# Fitting a minibinder to GlcG protein

This site on GlcG protein mixes greasy side chains with charged groups and exposed loop backbone. A binder has to cover the nonpolar surface while compensating any polar group that it cuts off from water.

Target sequence: MTVLTLAKAIEIIGAAFAKGAELELKPLGVSVLDAGAHLVAFQRQDGASFLRPQMSAGKAYGALAIGMGSRRVEAFAKERPHLVAGISDVSGGRVLPVVGGVLIRDTSGTVIGAVGISGDTSDNDEAAAIAGIEAAGFTADPG

Starting minibinder, 82 residues: LEELKARARNPDLSIAEVQALLRELAREMRREGVSREQALNFVLSLYQNALVQKDLSGSQDDNKIEREVMRVMAAYDRARPR

Structure prediction before any mutation:
């Protein structure tokens, strides 16, 4: 079983920032959670506003809590709003049901964590997360 | 609190109506002793859900969402605990 290490989390964040620079995104905040939804690492680019930790972590947390990448979580929130509302309430409001939270899967397909990104549009946040995960050698699952 | 949360999830409400309910919810959370951190989590989650229900989530970046959420949280900050 692959364990998500701090070294890999930092690699993911650096590659996500590099993708953001390539796409000329606004300053990002990136959270990496492990499979238990515990924070492994968070980094925020200079000039990013102060809700980046909450928003980035919430996107990753939502993906882990529901068990699907955030693009599917967002669709699910429209299809089954009462169910997503219930999950969010149980979590204490920690689920953000929006694109930008991407599951990290190892080569066997096992979820080993999630990346959440906040700072630009949801689609751009997702693109940076996918790039970060793939650069670290994992499979990105955006839903 | 649960009634206000349920009302804020009504998909027929405009964003402005949701924001007004979220201010009321924020004030009540302060009065009930809900921590600022937990209140912020609920406000952010409910506001983001409202955008999803209106198909507006892809049209705004996170900086705009933060500004709107922080305007709601001003109601929490001004309310007095019970």
């Amino acid at each position: 079983m692959t364990v998500l290490t701090l070294a890999k989390a930092i690699e993911i964040i650096g590659a996500a920032f590099a993708k953001g620079a390539e796409l000329e995104l606004k300053p990002l905040g990136v959270s990496v959670l492990d499979a238990g939804a515990h924070l492994v690492a968070f980094q925020r680019q200079d000039g990013a506003s102060f809700l980046r930790p909450q928003m980035s972590a919430g996107k990753a947390y939502g993906a882990l809590a529901i068990g699907m990448g955030s693009r599917r979580v967002e669709a699910f929130a429209k299809e089954r709003p009462h169910l997503v509302a219930g999950i969010s309430d149980v979590s204490g409001g920690r689920v953000l049901p929006v694109v930008g939270g991407v599951l990290i899967r190892d080569t066997s397909g096992t979820v080993i964590g999630a990346v959440g990104i906040s700072g630009d549009t949801s689609d751009n946040d997702e693109a940076a997360a996918i790039a970060g995960i793939e650069a670290a050698g994992f499979t990105a699952d955006p839903g | 609190l649960e009634e206000l949360k349920a009302r804020a999830r009504n998909p027929d409400l405009s964003i402005a109506e949701v924001q007004a309910l979220l201010r009321e919810l924020a004030r009540e959370m302060r009065r009930e002793g809900v921590s600022r951190e937990q209140a912020l989590n609920f406000v952010l989650s409910l506001y983001q859900n409202a955008l999803v229900q209106k198909d507006l989530s892809g049209s705004q970046d996170d900086n705009k969402i933060e500004r709107e959420v922080m305007r709601v949280m001003a109601a929490y900050d001004r309310a007095r605990p019970r």

All structures and effects described here are a structural model's predictions, plausible but untested by experiment. Each step alters the best design so far, and its substitutions carry forward only if it scores above that design. Substituted residues always belong to the binder.

## Step 1: Val52 to Leu

Val52, in helix 3, rests against the target's Glu74 and Lys78. What does the longer leucine do?

Prediction: The variant scores below the starting design. Leu52 also reaches target Ala77, but binder Ser45 loses its hydrogen bonds to the target. The extra bulk may displace the helix.

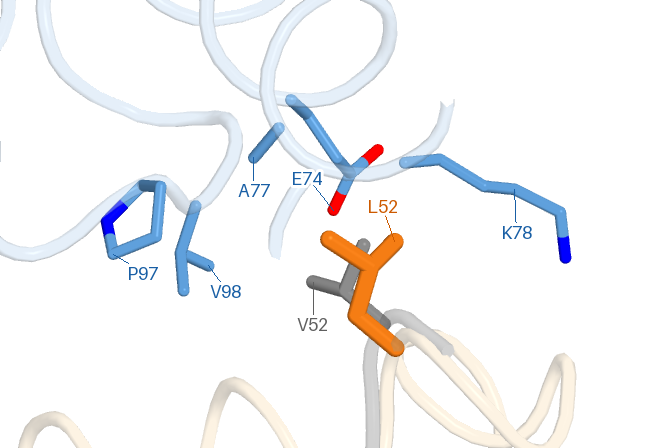
Val52 to Leu near Glu74, Ala77 and Lys78, with the old side chain gray, the new one orange and target residues blue. Here and below, any dashes link polar atoms that lie close in one sampled model; some don't hold up in repeat predictions, and the text doesn't count them.

## Step 2: Asn41 to Trp

Asn41, in helix 3, lies against target Gly93. How does a large aromatic ring fare here?

Prediction: Predicted affinity increases, and Trp41 is carried forward. It keeps Gly93 and adds the target's Gln54, Gly58 and Arg94. Burying the broad indole ring probably outweighs the hydrogen bonds lost at binder Ser45 and Asp62.

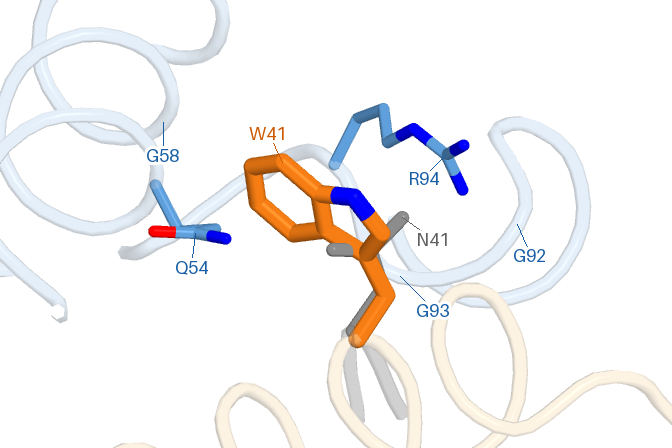
Asn41 to Trp, with target Gln54, Gly58, Gly93 and Arg94.

## Step 3: Ile65 to Val

Ile65, in helix 4, touches target Met55. Does removing a carbon matter?

Prediction: The design scores about the same, so Ile65 stays. Valine still reaches Met55, which seems to be enough.

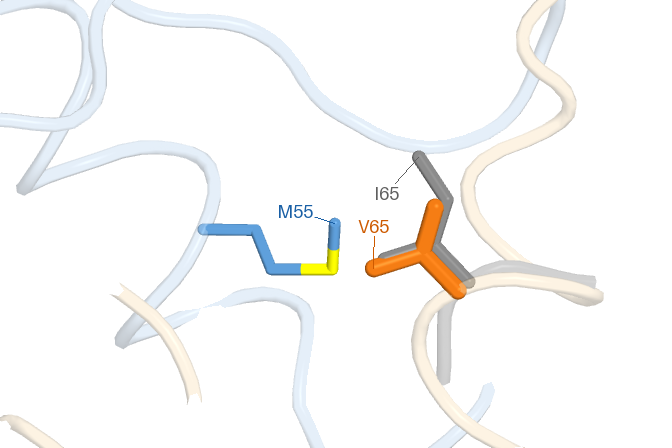
Ile65 to Val beside target Met55.

## Step 4: Met70 to Val

Met70, in helix 4, covers the target's Phe50 and Leu51. What follows from a shorter, branched side chain?

Prediction: Little change in affinity is expected. Val70 keeps Phe50 but loses Leu51, suggesting that the latter contact contributes little.

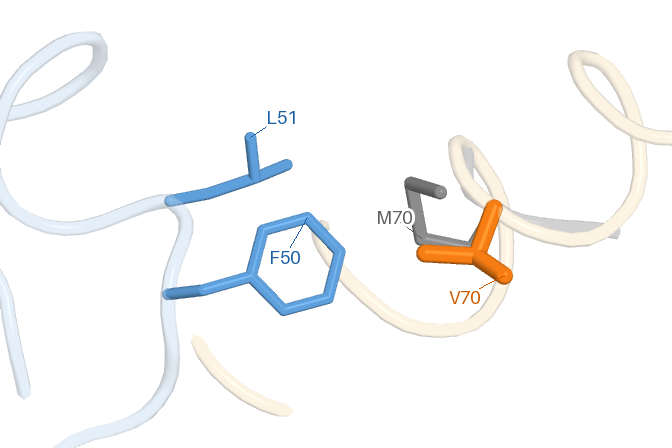
Met70 to Val, with target Phe50 and Leu51.

## Step 5: Ile65 to Glu and Glu66 to Tyr

Ile65 meets target Met55. Its neighbor Glu66 forms a salt bridge with target Arg52, hydrogen-bonds to Ser49 and the Phe50 backbone, and touches Leu51. What happens when the acid moves over and a ring takes its place?

Prediction: The pair is expected to reduce affinity. Glu65 only grazes Met55, while Tyr66 lies against Phe50 and Leu51 without the polar bonds. Binder Asp62 also loses its salt bridge to target Lys59. Either substitution could be responsible.

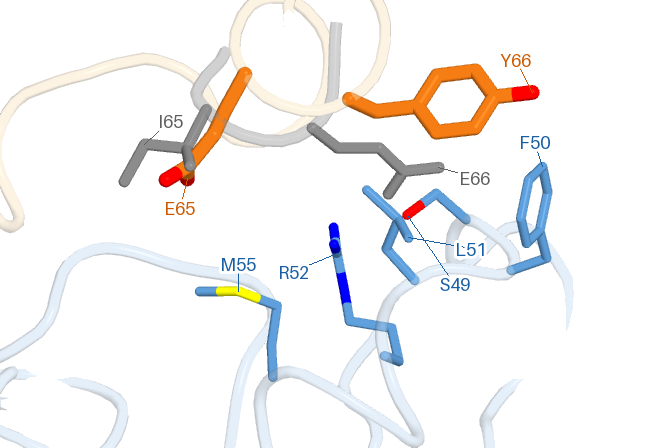
Ile65 to Glu and Glu66 to Tyr, with target Ser49, Phe50, Leu51, Arg52 and Met55.

## Step 6: Val52 to Ile

Val52 contacts target Glu74 and Lys78. What if it gains a carbon but keeps its branching?

Prediction: This is a poorer predicted binder, although Ile52 adds target Ala77 and Pro97. The contacts do not explain the drop, but the leucine result also suggests limited room.

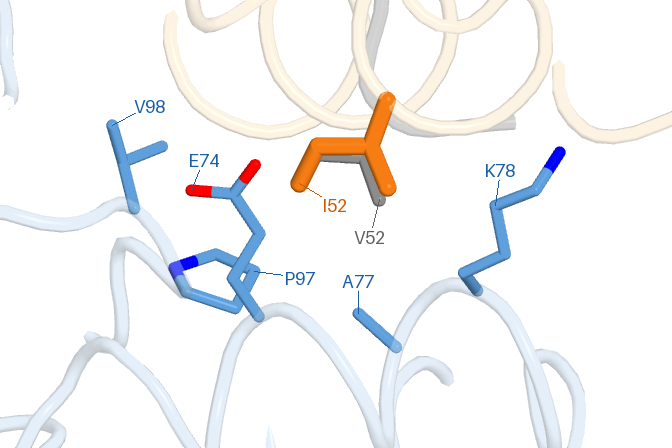
Val52 to Ile among target Glu74, Ala77, Lys78 and Pro97.

## Step 7: Glu66 to Ile

Glu66 bonds to the target's Ser49, Phe50 backbone and Arg52, right beside greasy Leu51. How does a hydrocarbon compare?

Prediction: Predicted affinity decreases sharply. Ile66 touches target Leu51 and Met55 but makes none of the polar bonds, probably leaving Arg52 and the nearby hydrogen-bond donors poorly compensated.

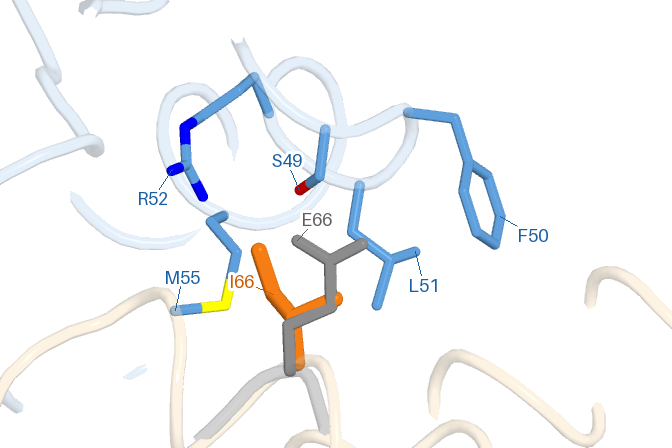
Glu66 to Ile, with target Ser49, Leu51, Arg52 and Met55.

## Step 8: Asp62 to Asn

Asp62, in helix 4, pairs with target Lys59 and hydrogen-bonds to Ser118 and the backbone of Gly119 and Asp120, but sits near the like charge of Asp125. What does a neutral amide do?

Prediction: It scores below the best design so far. Asn62 hydrogen-bonds to Ser118, Asp125 and the Asp120 backbone, but the salt bridge is gone. Attraction to Lys59 apparently outweighs repulsion from Asp125.

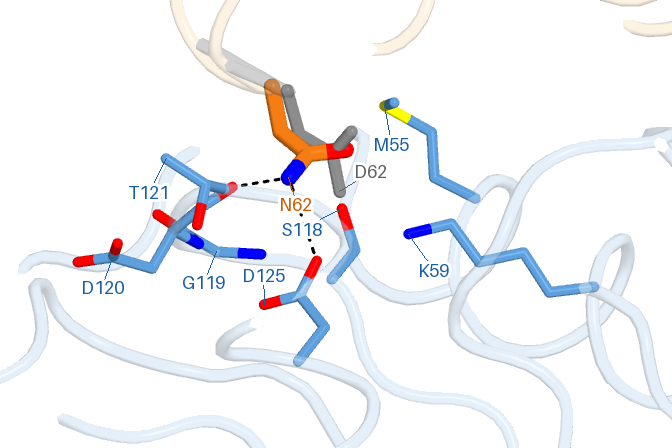
Asp62 to Asn, with target Lys59, Ser118, Asp120 and Asp125.

## Step 9: Gln48 to Leu and Gln60 to Val

Gln48, in helix 3, leans on target Val98, while loop residue Gln60 has no lasting target contact. How do nonpolar replacements fare?

Prediction: Together they are expected to enhance affinity, and both are carried forward. Leu48 contacts target Leu96 as well as Val98, and Val60 just brushes Thr121. Matching leucine to a hydrophobic patch is a plausible reason, though neither substitution is tested alone.

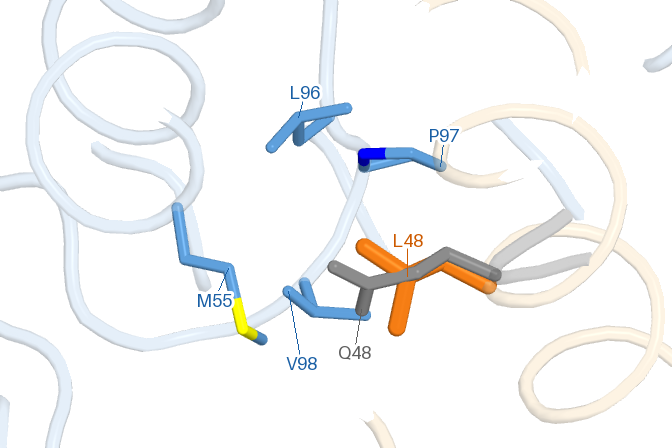
Gln48 to Leu near target Leu96 and Val98.

## Step 10: Asn49 to Gln

Asn49, in helix 3, scarcely reaches target Pro97. Does a longer amide make a difference?

Prediction: Predicted affinity holds steady, and Asn49 stays. Gln49 gains a hydrogen bond to target Ser88, which may only replace one made with water.

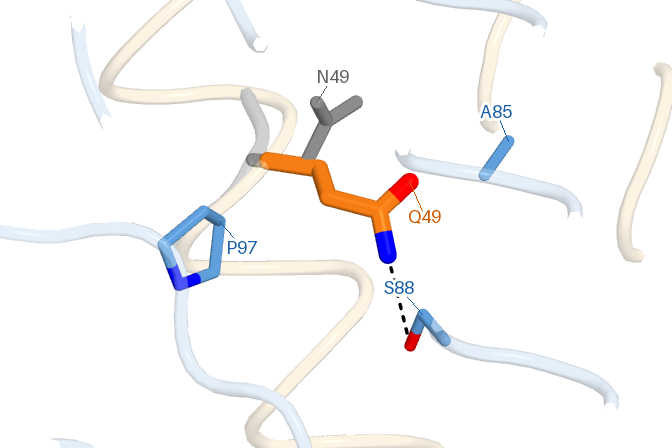
Asn49 to Gln, with target Ala85, Ser88 and Pro97.

## Step 11: Glu66 to Asp

Glu66 engages target Ser49, Arg52 and the Phe50 backbone. What if the same charge sits on a shorter side chain?

Prediction: The two acids score about alike, so Glu66 remains. Asp66 loses the Phe50 bond but keeps Ser49 and Arg52, suggesting that these are the partners that matter.

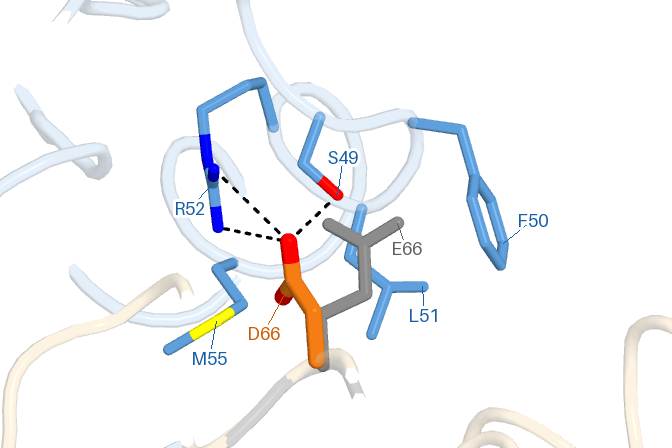
Glu66 to Asp, with target Ser49, Phe50 and Arg52.

## Step 12: Gln19 to Glu

Gln19, in helix 2, makes no persistent contact with the target. What does a negative charge do there?

Prediction: Expected affinity is essentially unchanged. Glu19 also stays clear of the target, and a new salt bridge between binder Lys5 and target Asp89 brings no evident benefit.

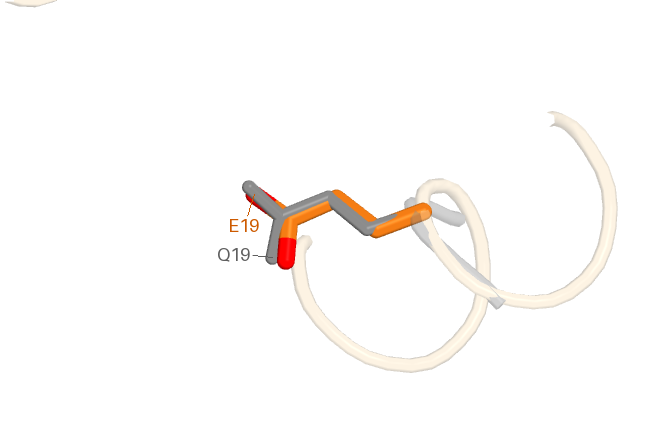
Gln19 to Glu, with no target residue near enough to show.

## Step 13: Gln38 to Phe and Leu44 to Val

In helix 3, Gln38 hydrogen-bonds to target Arg94 and the Gly92 backbone, while Leu44 sits against Met55 and Leu96. What comes of enlarging one and shrinking the other?

Prediction: The result is a poorer predicted binder. Phe38 finds no stable partner, and Val44 keeps Leu96 but trades Met55 for target Leu51. Lost hydrogen bonds, looser packing or both may be the cause.

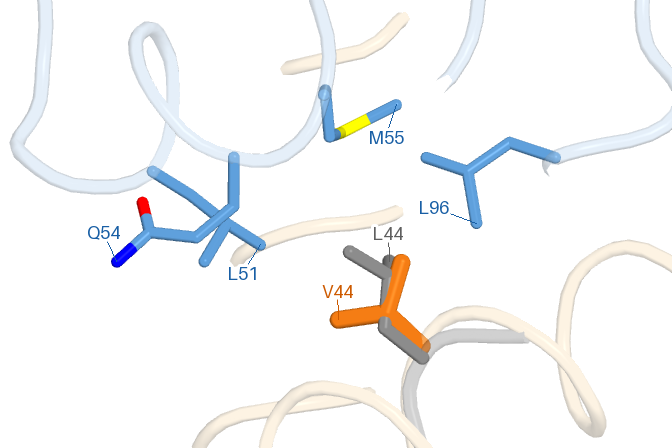
Leu44 to Val among target Leu51, Met55 and Leu96.

## Step 14: Ser59 to Pro and Glu66 to Asp

Loop residue Ser59 has no regular target partner, while Glu66 bonds to target Ser49, Phe50 and Arg52. How does a stiffer loop combine with the shorter acid?

Prediction: The pair scores level with the best design so far and is not kept. Pro59 meets target Thr121 and Asp123, and Asp66 retains Ser49 and Arg52. Binder Gln53, Ser57 and Asp61 lose polar bonds, perhaps offsetting the gains.

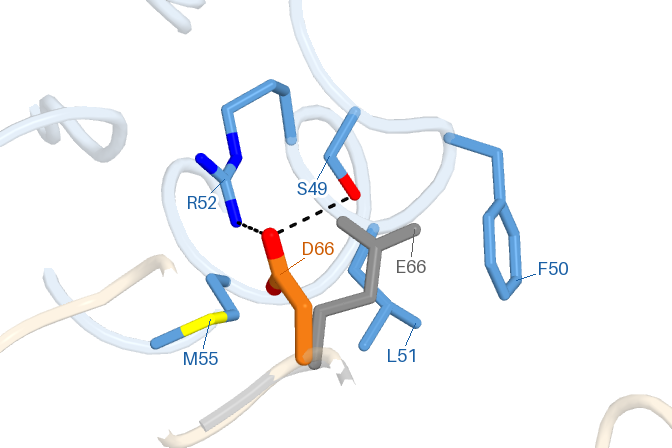
Glu66 to Asp beside target Ser49, Leu51 and Arg52.

## Step 15: Gly58 to Arg and Ser59 to Pro

Neither loop residue consistently touches the target. What does a positive charge next to proline do?

Prediction: Predicted affinity stays about the same. Arg58 pairs with target Glu74 but approaches the like charge of Arg71, and Pro59 touches Thr121. The polar bonds lost in step 14 disappear again, so gains and losses may cancel.

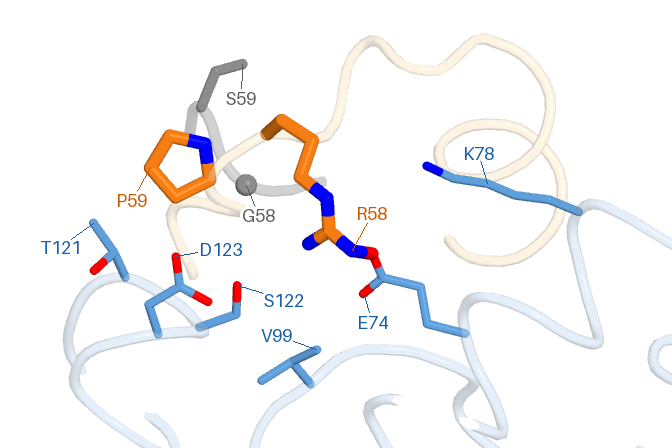
Gly58 to Arg and Ser59 to Pro, with target Glu74, Lys78 and Thr121.

## Step 16: Leu40 to Ile and Ser57 to Trp

Leu40, in helix 3, contacts target Leu51, and loop residue Ser57 hydrogen-bonds to target Glu74. How do altered branching and a large ring fare?

Prediction: These substitutions are expected to reduce affinity. Ile40 only skims Leu51, and Trp57 gives up the hydrogen bond to lie against target Met55, Val98 and Ser122. The new packing apparently fails to repay the losses, though the two effects cannot be separated.

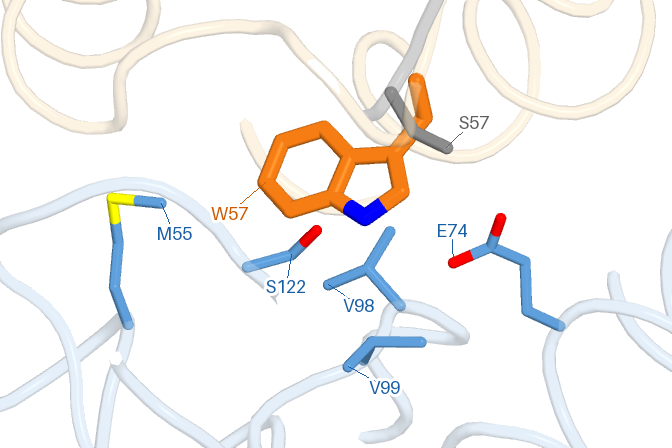
Ser57 to Trp, with target Met55, Glu74, Val98 and Ser122.

## Step 17: Phe42 to Tyr and Val52 to Tyr

In helix 3, Phe42 covers target Gly92 and Gly93, while Val52 now meets Glu74, Lys78 and Pro97. What does tyrosine do at both positions?

Prediction: The variant scores far below the best design so far. Tyr42 loses Gly93. Tyr52 hydrogen-bonds to the backbone of Glu74 and Lys78 but leaves Pro97, and binder Gln53 loses its bond to target Ala77. Crowding at position 52 would fit the earlier steps, although Tyr42 may contribute.

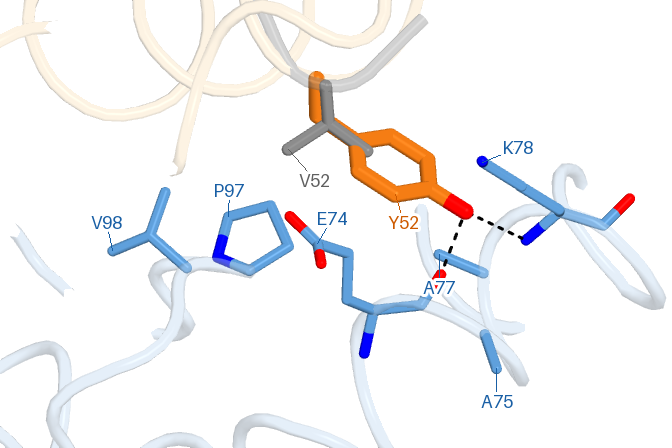
Val52 to Tyr, with target Glu74, Ala77, Lys78 and Pro97.

## Step 18: Asn49 to Ile and Asp62 to Tyr

Asn49 lightly touches target Pro97, while Asp62 bonds to target Lys59, Ser118 and the adjoining backbone. What follows from greasier side chains?

Prediction: Predicted affinity decreases. Ile49 contacts target Ala85 and Pro97. Tyr62 lies against target Met55, Lys59 and Val98 and hydrogen-bonds to Ser122. As with asparagine, the missing salt bridge is a likely cost, but the effect of Ile49 is not isolated.

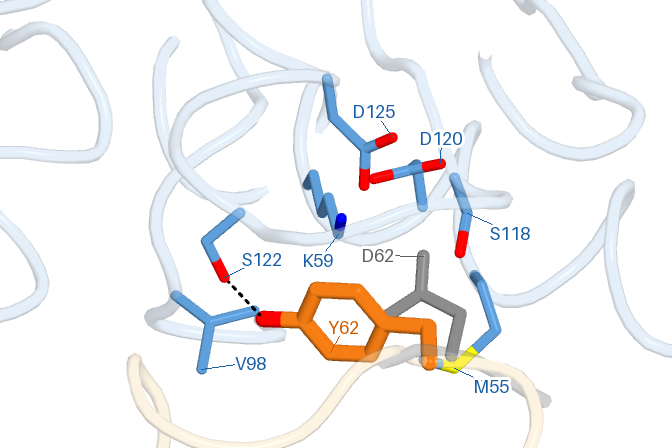
Asp62 to Tyr among target Met55, Lys59, Val98 and Ser122.

## What GlcG wants from a binder

The best design overall comes from step 9 and combines Asn41 to Trp, Gln48 to Leu and Gln60 to Val. It is a better predicted binder than the start, and its interface is modelled with confidence.

Final sequence: LEELKARARNPDLSIAEVQALLRELAREMRREGVSREQALWFVLSLYLNALVQKDLSGSVDDNKIEREVMRVMAAYDRARPR

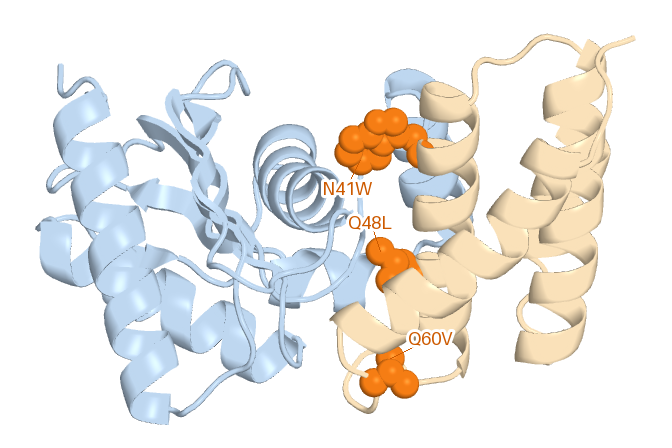
The final complex, with the target pale blue, the binder pale orange and the substituted side chains as orange spheres.

Along binder helix 3, the predictions favor nonpolar side chains sized to their surroundings. Position 41 suits a broad tryptophan that spans target Gln54 and the loop around Gly93. Leucines at 44 and 48 cover the target's Met55, Leu96 and Val98, although the gain with Leu48 is seen only alongside Val60. Position 52 does best with valine, as every design with a larger residue there scores lower.

On helix 4, they favor carboxylates: aspartate at 62 for target Lys59 and Ser118, and glutamate or aspartate at 66 for target Arg52 and Ser49. Positions 65 and 70 each tolerate the smaller valine.

The predictions argue against removing either acid or enlarging Val52. Paired substitutions suggest, less firmly, keeping binder Gln38, Leu40, Phe42, Leu44 and Ser57. Added contacts alone are a poor guide to predicted affinity here, especially when they cost a salt bridge.